Q: A histidine sits among the helices of this site, on an Hpt domain-containing protein from Jannaschia. The binder is an antibody Fv.

Target sequence: MIDTERIAELQAEIGAEDLSCIVSVYLEEARATLAQIAAGLTEEDHARAIHFLRSGALNIGLSGVADVAGKMTCRAASSRDDCADRFRDVLDHTMAEVTDSLA

Starting binder: VH: EVQLQQSGADLVKPGASVKLSCTASGFSLILYYIHWVKQRPEQGLEWIGRILFRYGVAKYDPKFQGKATITTDTSSNTAYLQLSSLTSEDTAVYYCASESLFNPGAADYWGQGTSVTVSS VL: DIQMTQSPASLSASVGETVTITCRASGNIDNELAWYQQKQGKSPQLLVYSASILADGVPSRFSGSGSGTQYSLKINSLQPEDFGSYYCQHDEGSRFTFGGGTKLEIK

Co-folded model of the target and the binder:
Amino acid sequence: MIDTERIAELQAEIGAEDLSCIVSVYLEEARATLAQIAAGLTEEDHARAIHFLRSGALNIGLSGVADVAGKMTCRAASSRDDCADRFRDVLDHTMAEVTDSLA
Amino acid sequence: EVQLQQSGADLVKPGASVKLSCTASGFSLILYYIHWVKQRPEQGLEWIGRILFRYGVAKYDPKFQGKATITTDTSSNTAYLQLSSLTSEDTAVYYCASESLFNPGAADYWGQGTSVTVSS
Amino acid sequence: DIQMTQSPASLSASVGETVTITCRASGNIDNELAWYQQKQGKSPQLLVYSASILADGVPSRFSGSGSGTQYSLKINSLQPEDFGSYYCQHDEGSRFTFGGGTKLEIK
């Protein structure tokens, strides 16, 4: 779920408490973005949402979130809720894994 | 309104130092990188470096190591670029630009630029 | 280190024409490329990021494309406000590398 090398780099630069806070803020915004995807987005806004979920996650070491975002095609109304639920499970487990890594 | 506001033009002598400022209004820089970019007259854009605003973690292009120092003041939502040992090669417009930590890859907001003129 | 080669260095075109500006990377950059517009006397403004995603508020006549080492910015039906300079930019770990620029002038 996480890129341990990237997490260690960030922890050395900003400390464990601040990194945990940044990850928590990102995951909260990711859940909001996922809700927008589930409600339906234009093609352009969907691309912007996927960039946030993938590239943003990579930048802070959340490789599991980035991987799911890179495989996501939740554009069709019939699949949006199921994709959102699977992605939400990854988000929920990611915070716990980051917390354990920083302990 | 979201903007980056930069300090005013500076006329300085060779060998001196100058410190430029970049203040965000309408948004917090807490989760941003601030980049500094140089543009000499009629020339292209040169990346100087960037800082992770909240934490003061700066990185530089090797060409600007020792020339440029990037710092922040979180209480005033301001980033700074200090240029030392000025020469005529430092005469340029200097831009600050913001990059979201969560939407990386490009600078989404740019300051208006600060003109620095080094005259002998 | 990745180097960005932008072409052409300058270009003349008329209002209503379609133009294409290219940017070549010295190695694969996996769509980590942005395009900026700089009007004369103004600061740069983001047009495209991640090779093909339009920034918010950018007119749909702008489009970015490409993959691997070759990328393009296309401007359909040029408007008077589109003249100025254009820069590509590669990002690697929040370190930026700019192309040399393309000056787009009115014919």

How should I read the answers?

A: Every structure and every effect on binding is computed by a prediction model, and none is measured. HC and LC mark the binder's heavy and light chains, each numbered sequentially, and unmarked residues, such as that histidine, His51, are the target's. Each round mutates the template, the best design so far.

Q: Is HC Phe102Val likely to hurt the interaction?

A: Yes, it is predicted to hurt badly. The phenylalanine, in CDR-H3, rests against Ile22, Val25, Tyr26, Glu29 and Phe52. With valine the model finds no reliable pose, perhaps because so short a side chain cannot span this mostly hydrophobic patch.

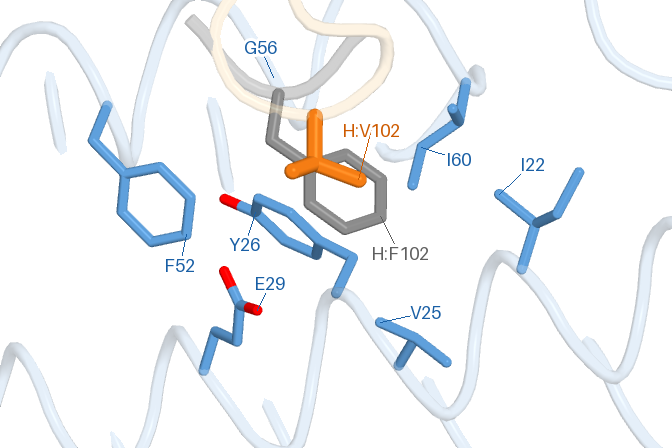
HC Phe102Val near Ile22, Tyr26 and Phe52, with the old side chain gray, the new one orange and target residues blue. Here and below, any dashes link polar atoms that lie close in one sampled model; the description keeps to bonds found in a majority of the models.

Q: Would HC Phe102Tyr strengthen the grip?

A: No, the modelled grip is far weaker, and the placement is again uncertain. Tyrosine keeps the ring, so its added hydroxyl may be too bulky or too polar for the patch.

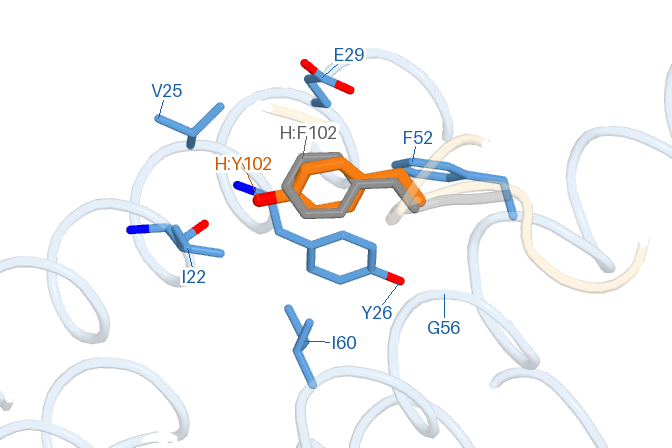
HC Phe102Tyr laid onto the earlier design's pose, near Val25, Tyr26 and Phe52.

Q: Does HC Tyr55Thr with LC Ala55Ile bind more or less avidly than the template?

A: Far less avidly, by prediction. The CDR-H2 tyrosine covers Ile14, Asp18 and Ile22, while the CDR-L2 alanine only grazes Arg48. No dependable pose remains. Losing the ring is a plausible cause, but the two mutations cannot be separated.

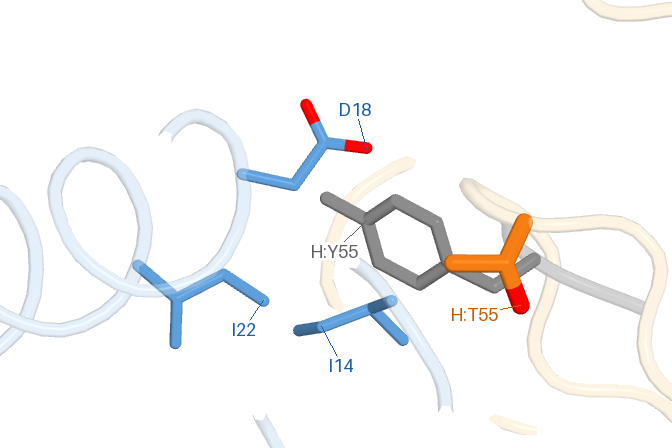
HC Tyr55Thr near Ile14, Asp18 and Ile22.

Q: Should LC Ser50Leu keep, gain or lose binding?

A: It is expected to lose a great deal. This CDR-L2 serine just brushes His51, and with leucine the binder has no trustworthy placement. There may be too little room beside the histidine.

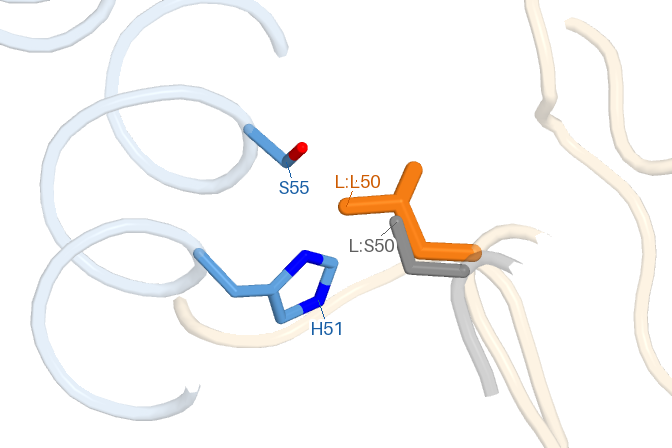
LC Ser50Leu near His51 and Ser55.

Q: Does HC Arg54Tyr sacrifice binding strength?

A: No, predicted strength improves, and this becomes the template. The CDR-H2 arginine hardly reaches Asp18, and the tyrosine makes no lasting contact. Next door, HC Tyr55 gains a hydrogen bond to Asp18, while HC Leu101 leaves Ile22 and HC Asn103 leaves His51. The benefit seems indirect, perhaps from a resettled loop.

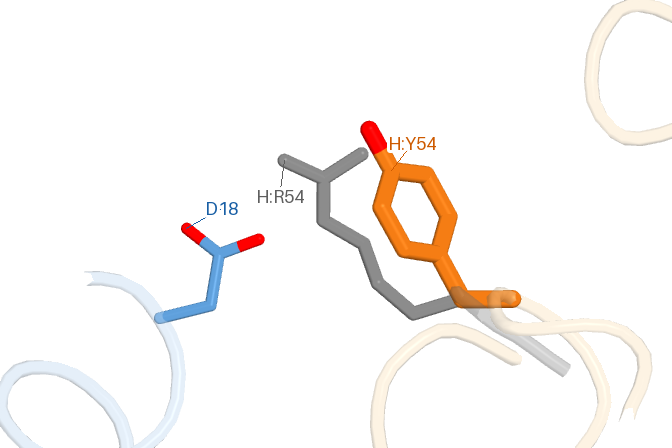
HC Arg54Tyr near Asp18.

Q: Does HC Phe102Tyr damage binding on this template?

A: It does, severely, in the model. The phenylalanine now also reaches Ile60, but tyrosine again leaves the pose unresolved, which suggests the same poor fit of the hydroxyl.

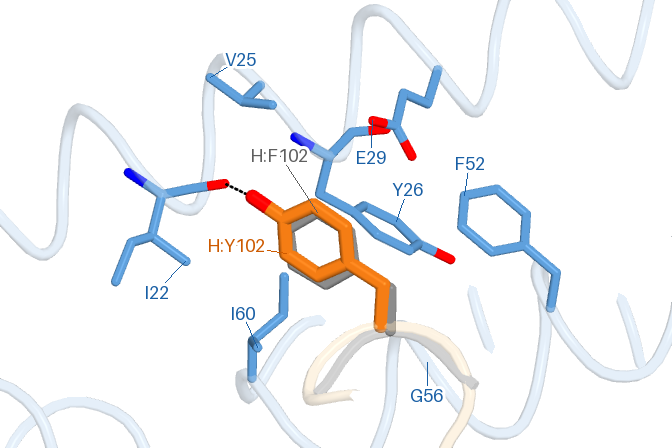
HC Phe102Tyr near Tyr26, Phe52 and Ile60.

Q: Is LC Tyr49His likely to hurt the interaction?

A: Yes, a large loss is predicted. This framework tyrosine lies against His51, and its replacement yields no credible pose. A smaller, more polar ring may cover the target's histidine less well.

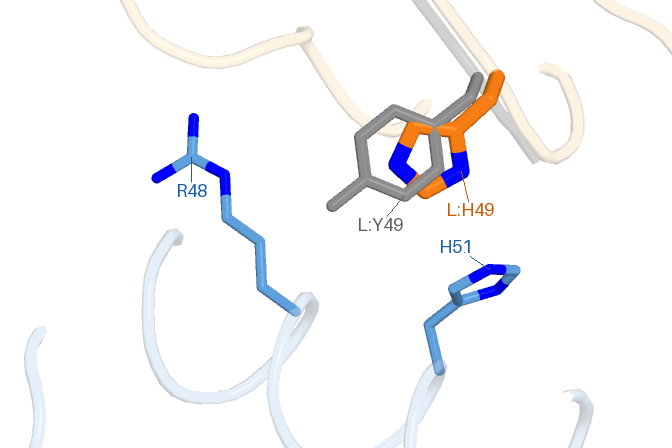
LC Tyr49His near Arg48 and His51.

Q: Would HC Ile30Ser strengthen the grip?

A: No, computed binding stays roughly where it is, so the template stands. Neither side chain at this CDR-H1 position holds on to the target. HC Tyr33 loses a hydrogen bond to Arg6, apparently at little cost.

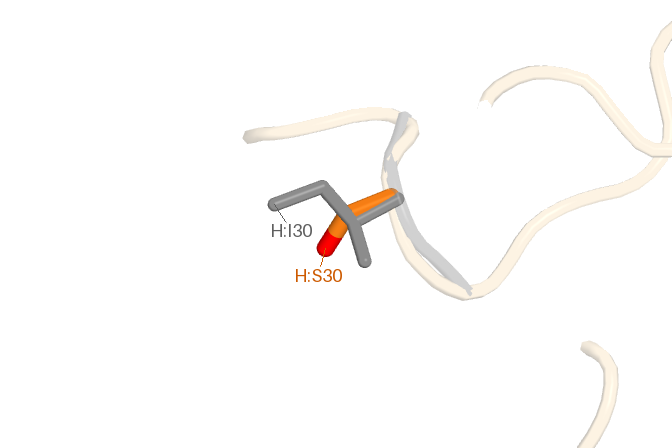
HC Ile30Ser, with no target residue close enough to draw.

Q: Does LC Leu54Gln with LC Ser94Asp bind more or less avidly?

A: Far less avidly, the model says. In CDR-L2, glutamine keeps the leucine's backbone hydrogen bond to Arg48. In CDR-L3, aspartate loses the serine's faint touch on Asn59. So small a change in contacts does not explain the drop, and either mutation could be responsible.

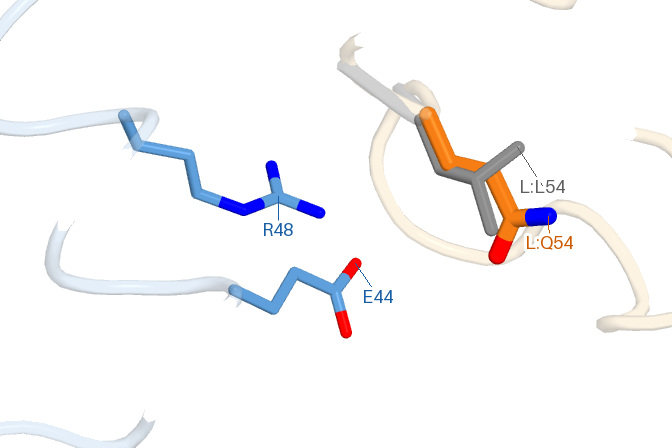
LC Leu54Gln near Glu44 and Arg48.

Q: Should HC Ser100Thr keep, gain or lose binding?

A: It is expected to lose heavily. Neither residue makes steady contact with the target. HC Asn103 gains a hydrogen bond to His51, and HC Tyr33 loses its bond to Arg6. That exchange hardly accounts for the loss, though the branched threonine might disturb CDR-H3.

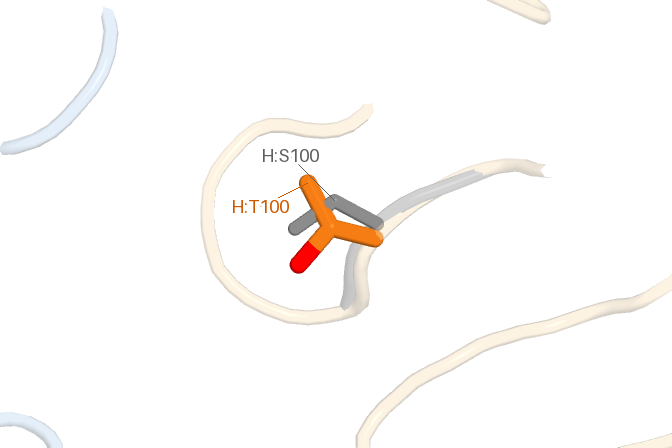
HC Ser100Thr, with no target residue near enough to show.

Q: Does LC Gly93Leu sacrifice binding strength?

A: No, modelled strength improves, and the mutation joins the template. The CDR-L3 glycine has no stable contact, whereas leucine lightly meets Arg6, Leu58 and Asn59. HC Lys59 also gains a salt bridge to Glu13, and LC Glu32 a hydrogen bond to Ser55. Filling this edge may seat both chains better.

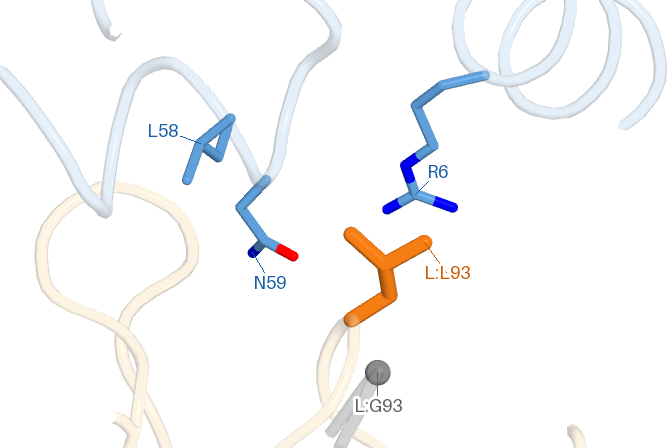
LC Gly93Leu near Arg6, Leu58 and Asn59.

Q: Does HC Phe102Trp damage binding?

A: It does; predicted binding suffers greatly. Phenylalanine fits among Ile22, Val25, Tyr26, Glu29, Phe52 and Ile60, but tryptophan gives no convincing pose. Its double ring is probably too large for the space.

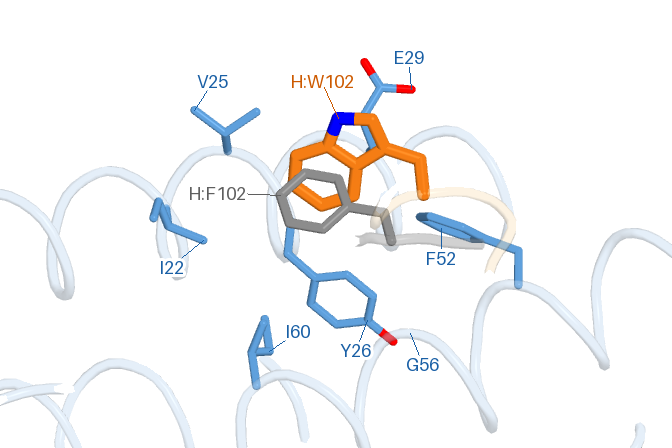
HC Phe102Trp near Ile22, Tyr26, Phe52 and Ile60.

Q: Is HC Leu52Trp likely to hurt the interaction?

A: No, it is predicted to help, and it is carried forward. The CDR-H2 leucine scarcely reaches Ile14, while tryptophan lies across Leu10, Ile14 and Ile22. HC Leu31 loses contact with Ile22, but burying these aliphatic side chains under a broad ring likely outweighs that.

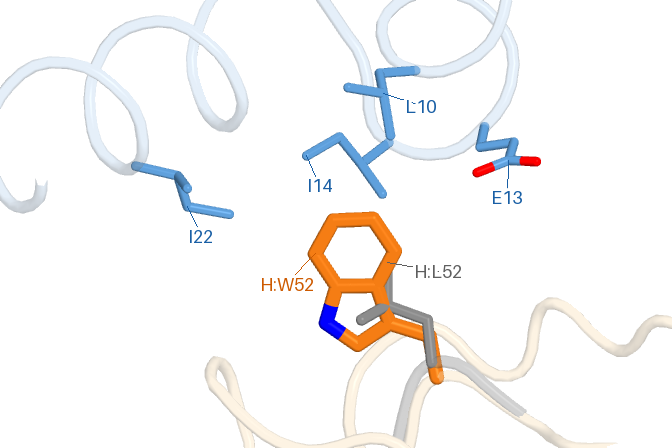
HC Leu52Trp near Leu10, Ile14 and Ile22.

Q: Would HC Ala107Leu strengthen the grip?

A: No, the computed grip weakens. Neither residue at this CDR-H3 position engages the target. HC Asn103 regains His51, but LC Glu32 loses its hydrogen bond to Ser55, so the extra bulk may shift the surrounding loops.

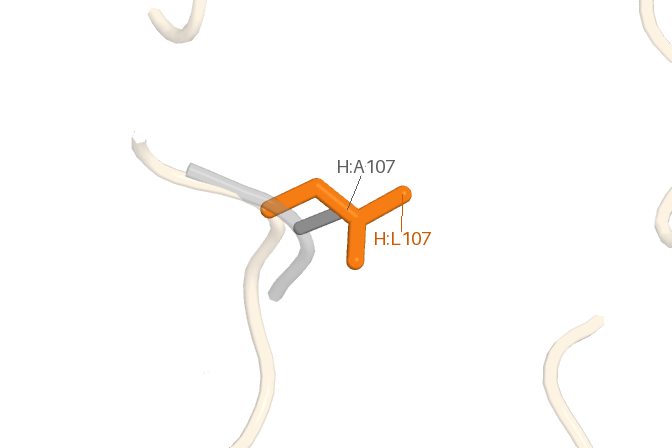
HC Ala107Leu, with no target residue within drawing range.

Q: Does LC Glu32Asp bind more or less avidly?

A: About equally, by prediction, and the template keeps glutamate. In CDR-L1, it forms a salt bridge with Arg54 and a hydrogen bond with Ser55, while the shorter aspartate only skims Arg54. Those polar links seem to add little, perhaps because water competes for them.

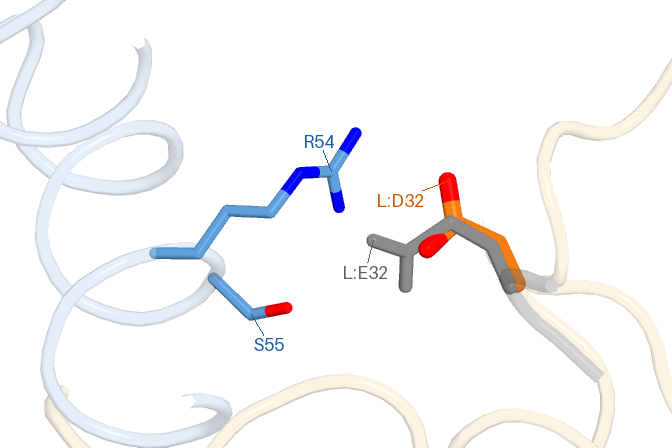
LC Glu32Asp near Arg54 and Ser55.

Q: Should HC Leu101Ile with HC Ala106Tyr keep, gain or lose binding?

A: It is expected to gain, and both CDR-H3 mutations enter the template. Isoleucine keeps the backbone hydrogen bond to Asn59 but gives up the leucine's packing with Ile60. Tyrosine settles against His51, where alanine had no steady contact, and HC Leu31 returns to Ile22. The added ring is a plausible contributor, but neither mutation is tested alone.

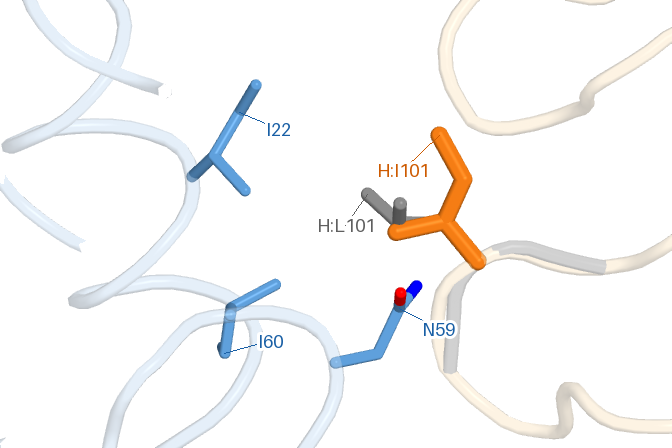
HC Leu101Ile near Ile22, Asn59 and Ile60.

Q: Does HC Phe102Trp sacrifice binding strength on this template?

A: Yes, predicted strength falls, though less steeply than before. This time tryptophan finds a pose, keeping Val25, Tyr26 and Phe52 but losing Ile22 and Glu29. The larger ring still appears to fit less well, so phenylalanine stays.

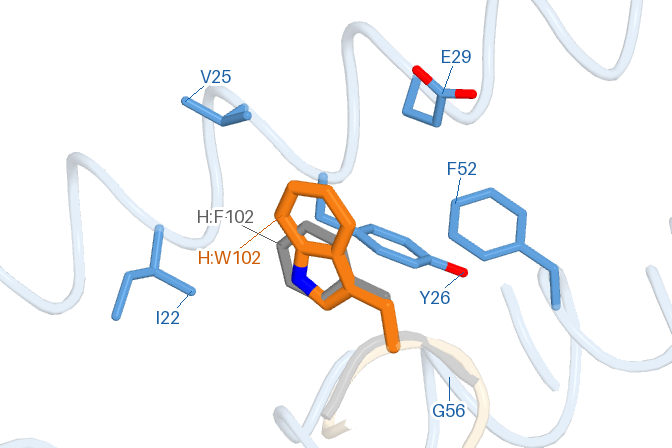
HC Phe102Trp near Ile22, Val25, Tyr26 and Phe52.

Q: Which design comes out best?

A: The one with HC Leu52Trp, HC Arg54Tyr, HC Leu101Ile, HC Ala106Tyr and LC Gly93Leu. It is predicted to bind far better than the start, with a confidently modelled interface.

Final binder: VH: EVQLQQSGADLVKPGASVKLSCTASGFSLILYYIHWVKQRPEQGLEWIGRIWFYYGVAKYDPKFQGKATITTDTSSNTAYLQLSSLTSEDTAVYYCASESIFNPGYADYWGQGTSVTVSS VL: DIQMTQSPASLSASVGETVTITCRASGNIDNELAWYQQKQGKSPQLLVYSASILADGVPSRFSGSGSGTQYSLKINSLQPEDFGSYYCQHDELSRFTFGGGTKLEIK

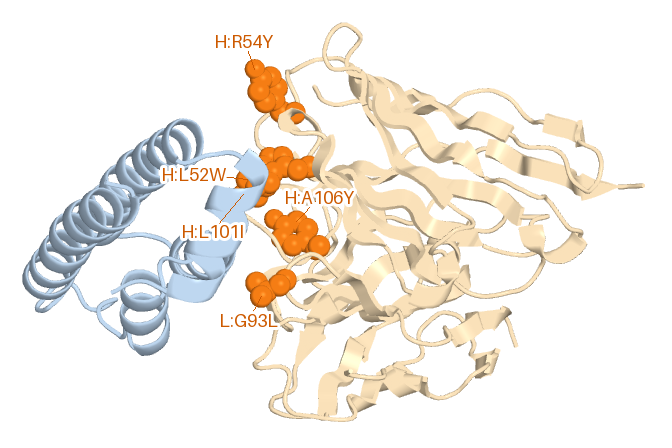
The whole final complex, with the target pale blue, the binder pale orange and side chains that differ from the start as orange spheres.

Q: What does this target want from a binder?

A: The predictions favor well-fitted rings in three areas. HC Phe102 fills the patch around Val25, Tyr26 and Phe52, where valine, tyrosine and tryptophan all fare worse. HC Trp52 and HC Tyr55 cover the stretch from Leu10 to Ile22, with the tyrosine also bonding to Asp18. LC Tyr49 and HC Tyr106 flank His51, alongside a small LC Ser50.

Around these, the favored design has backbone hydrogen bonds from HC Pro104 to His51, HC Ile101 to Asn59 and LC Leu54 to Arg48. Salt bridges join HC Lys59 to Glu9 and Glu13, and LC Asp56 to Arg48, though neither residue is varied. The predictions also favor tyrosine at HC 54 and leucine at LC 93, and tolerate serine at HC 30 and aspartate at LC 32. They argue against histidine at LC 49 and against extra bulk at LC 50, HC 100 or HC 107, even where the residue makes little or no contact with the target.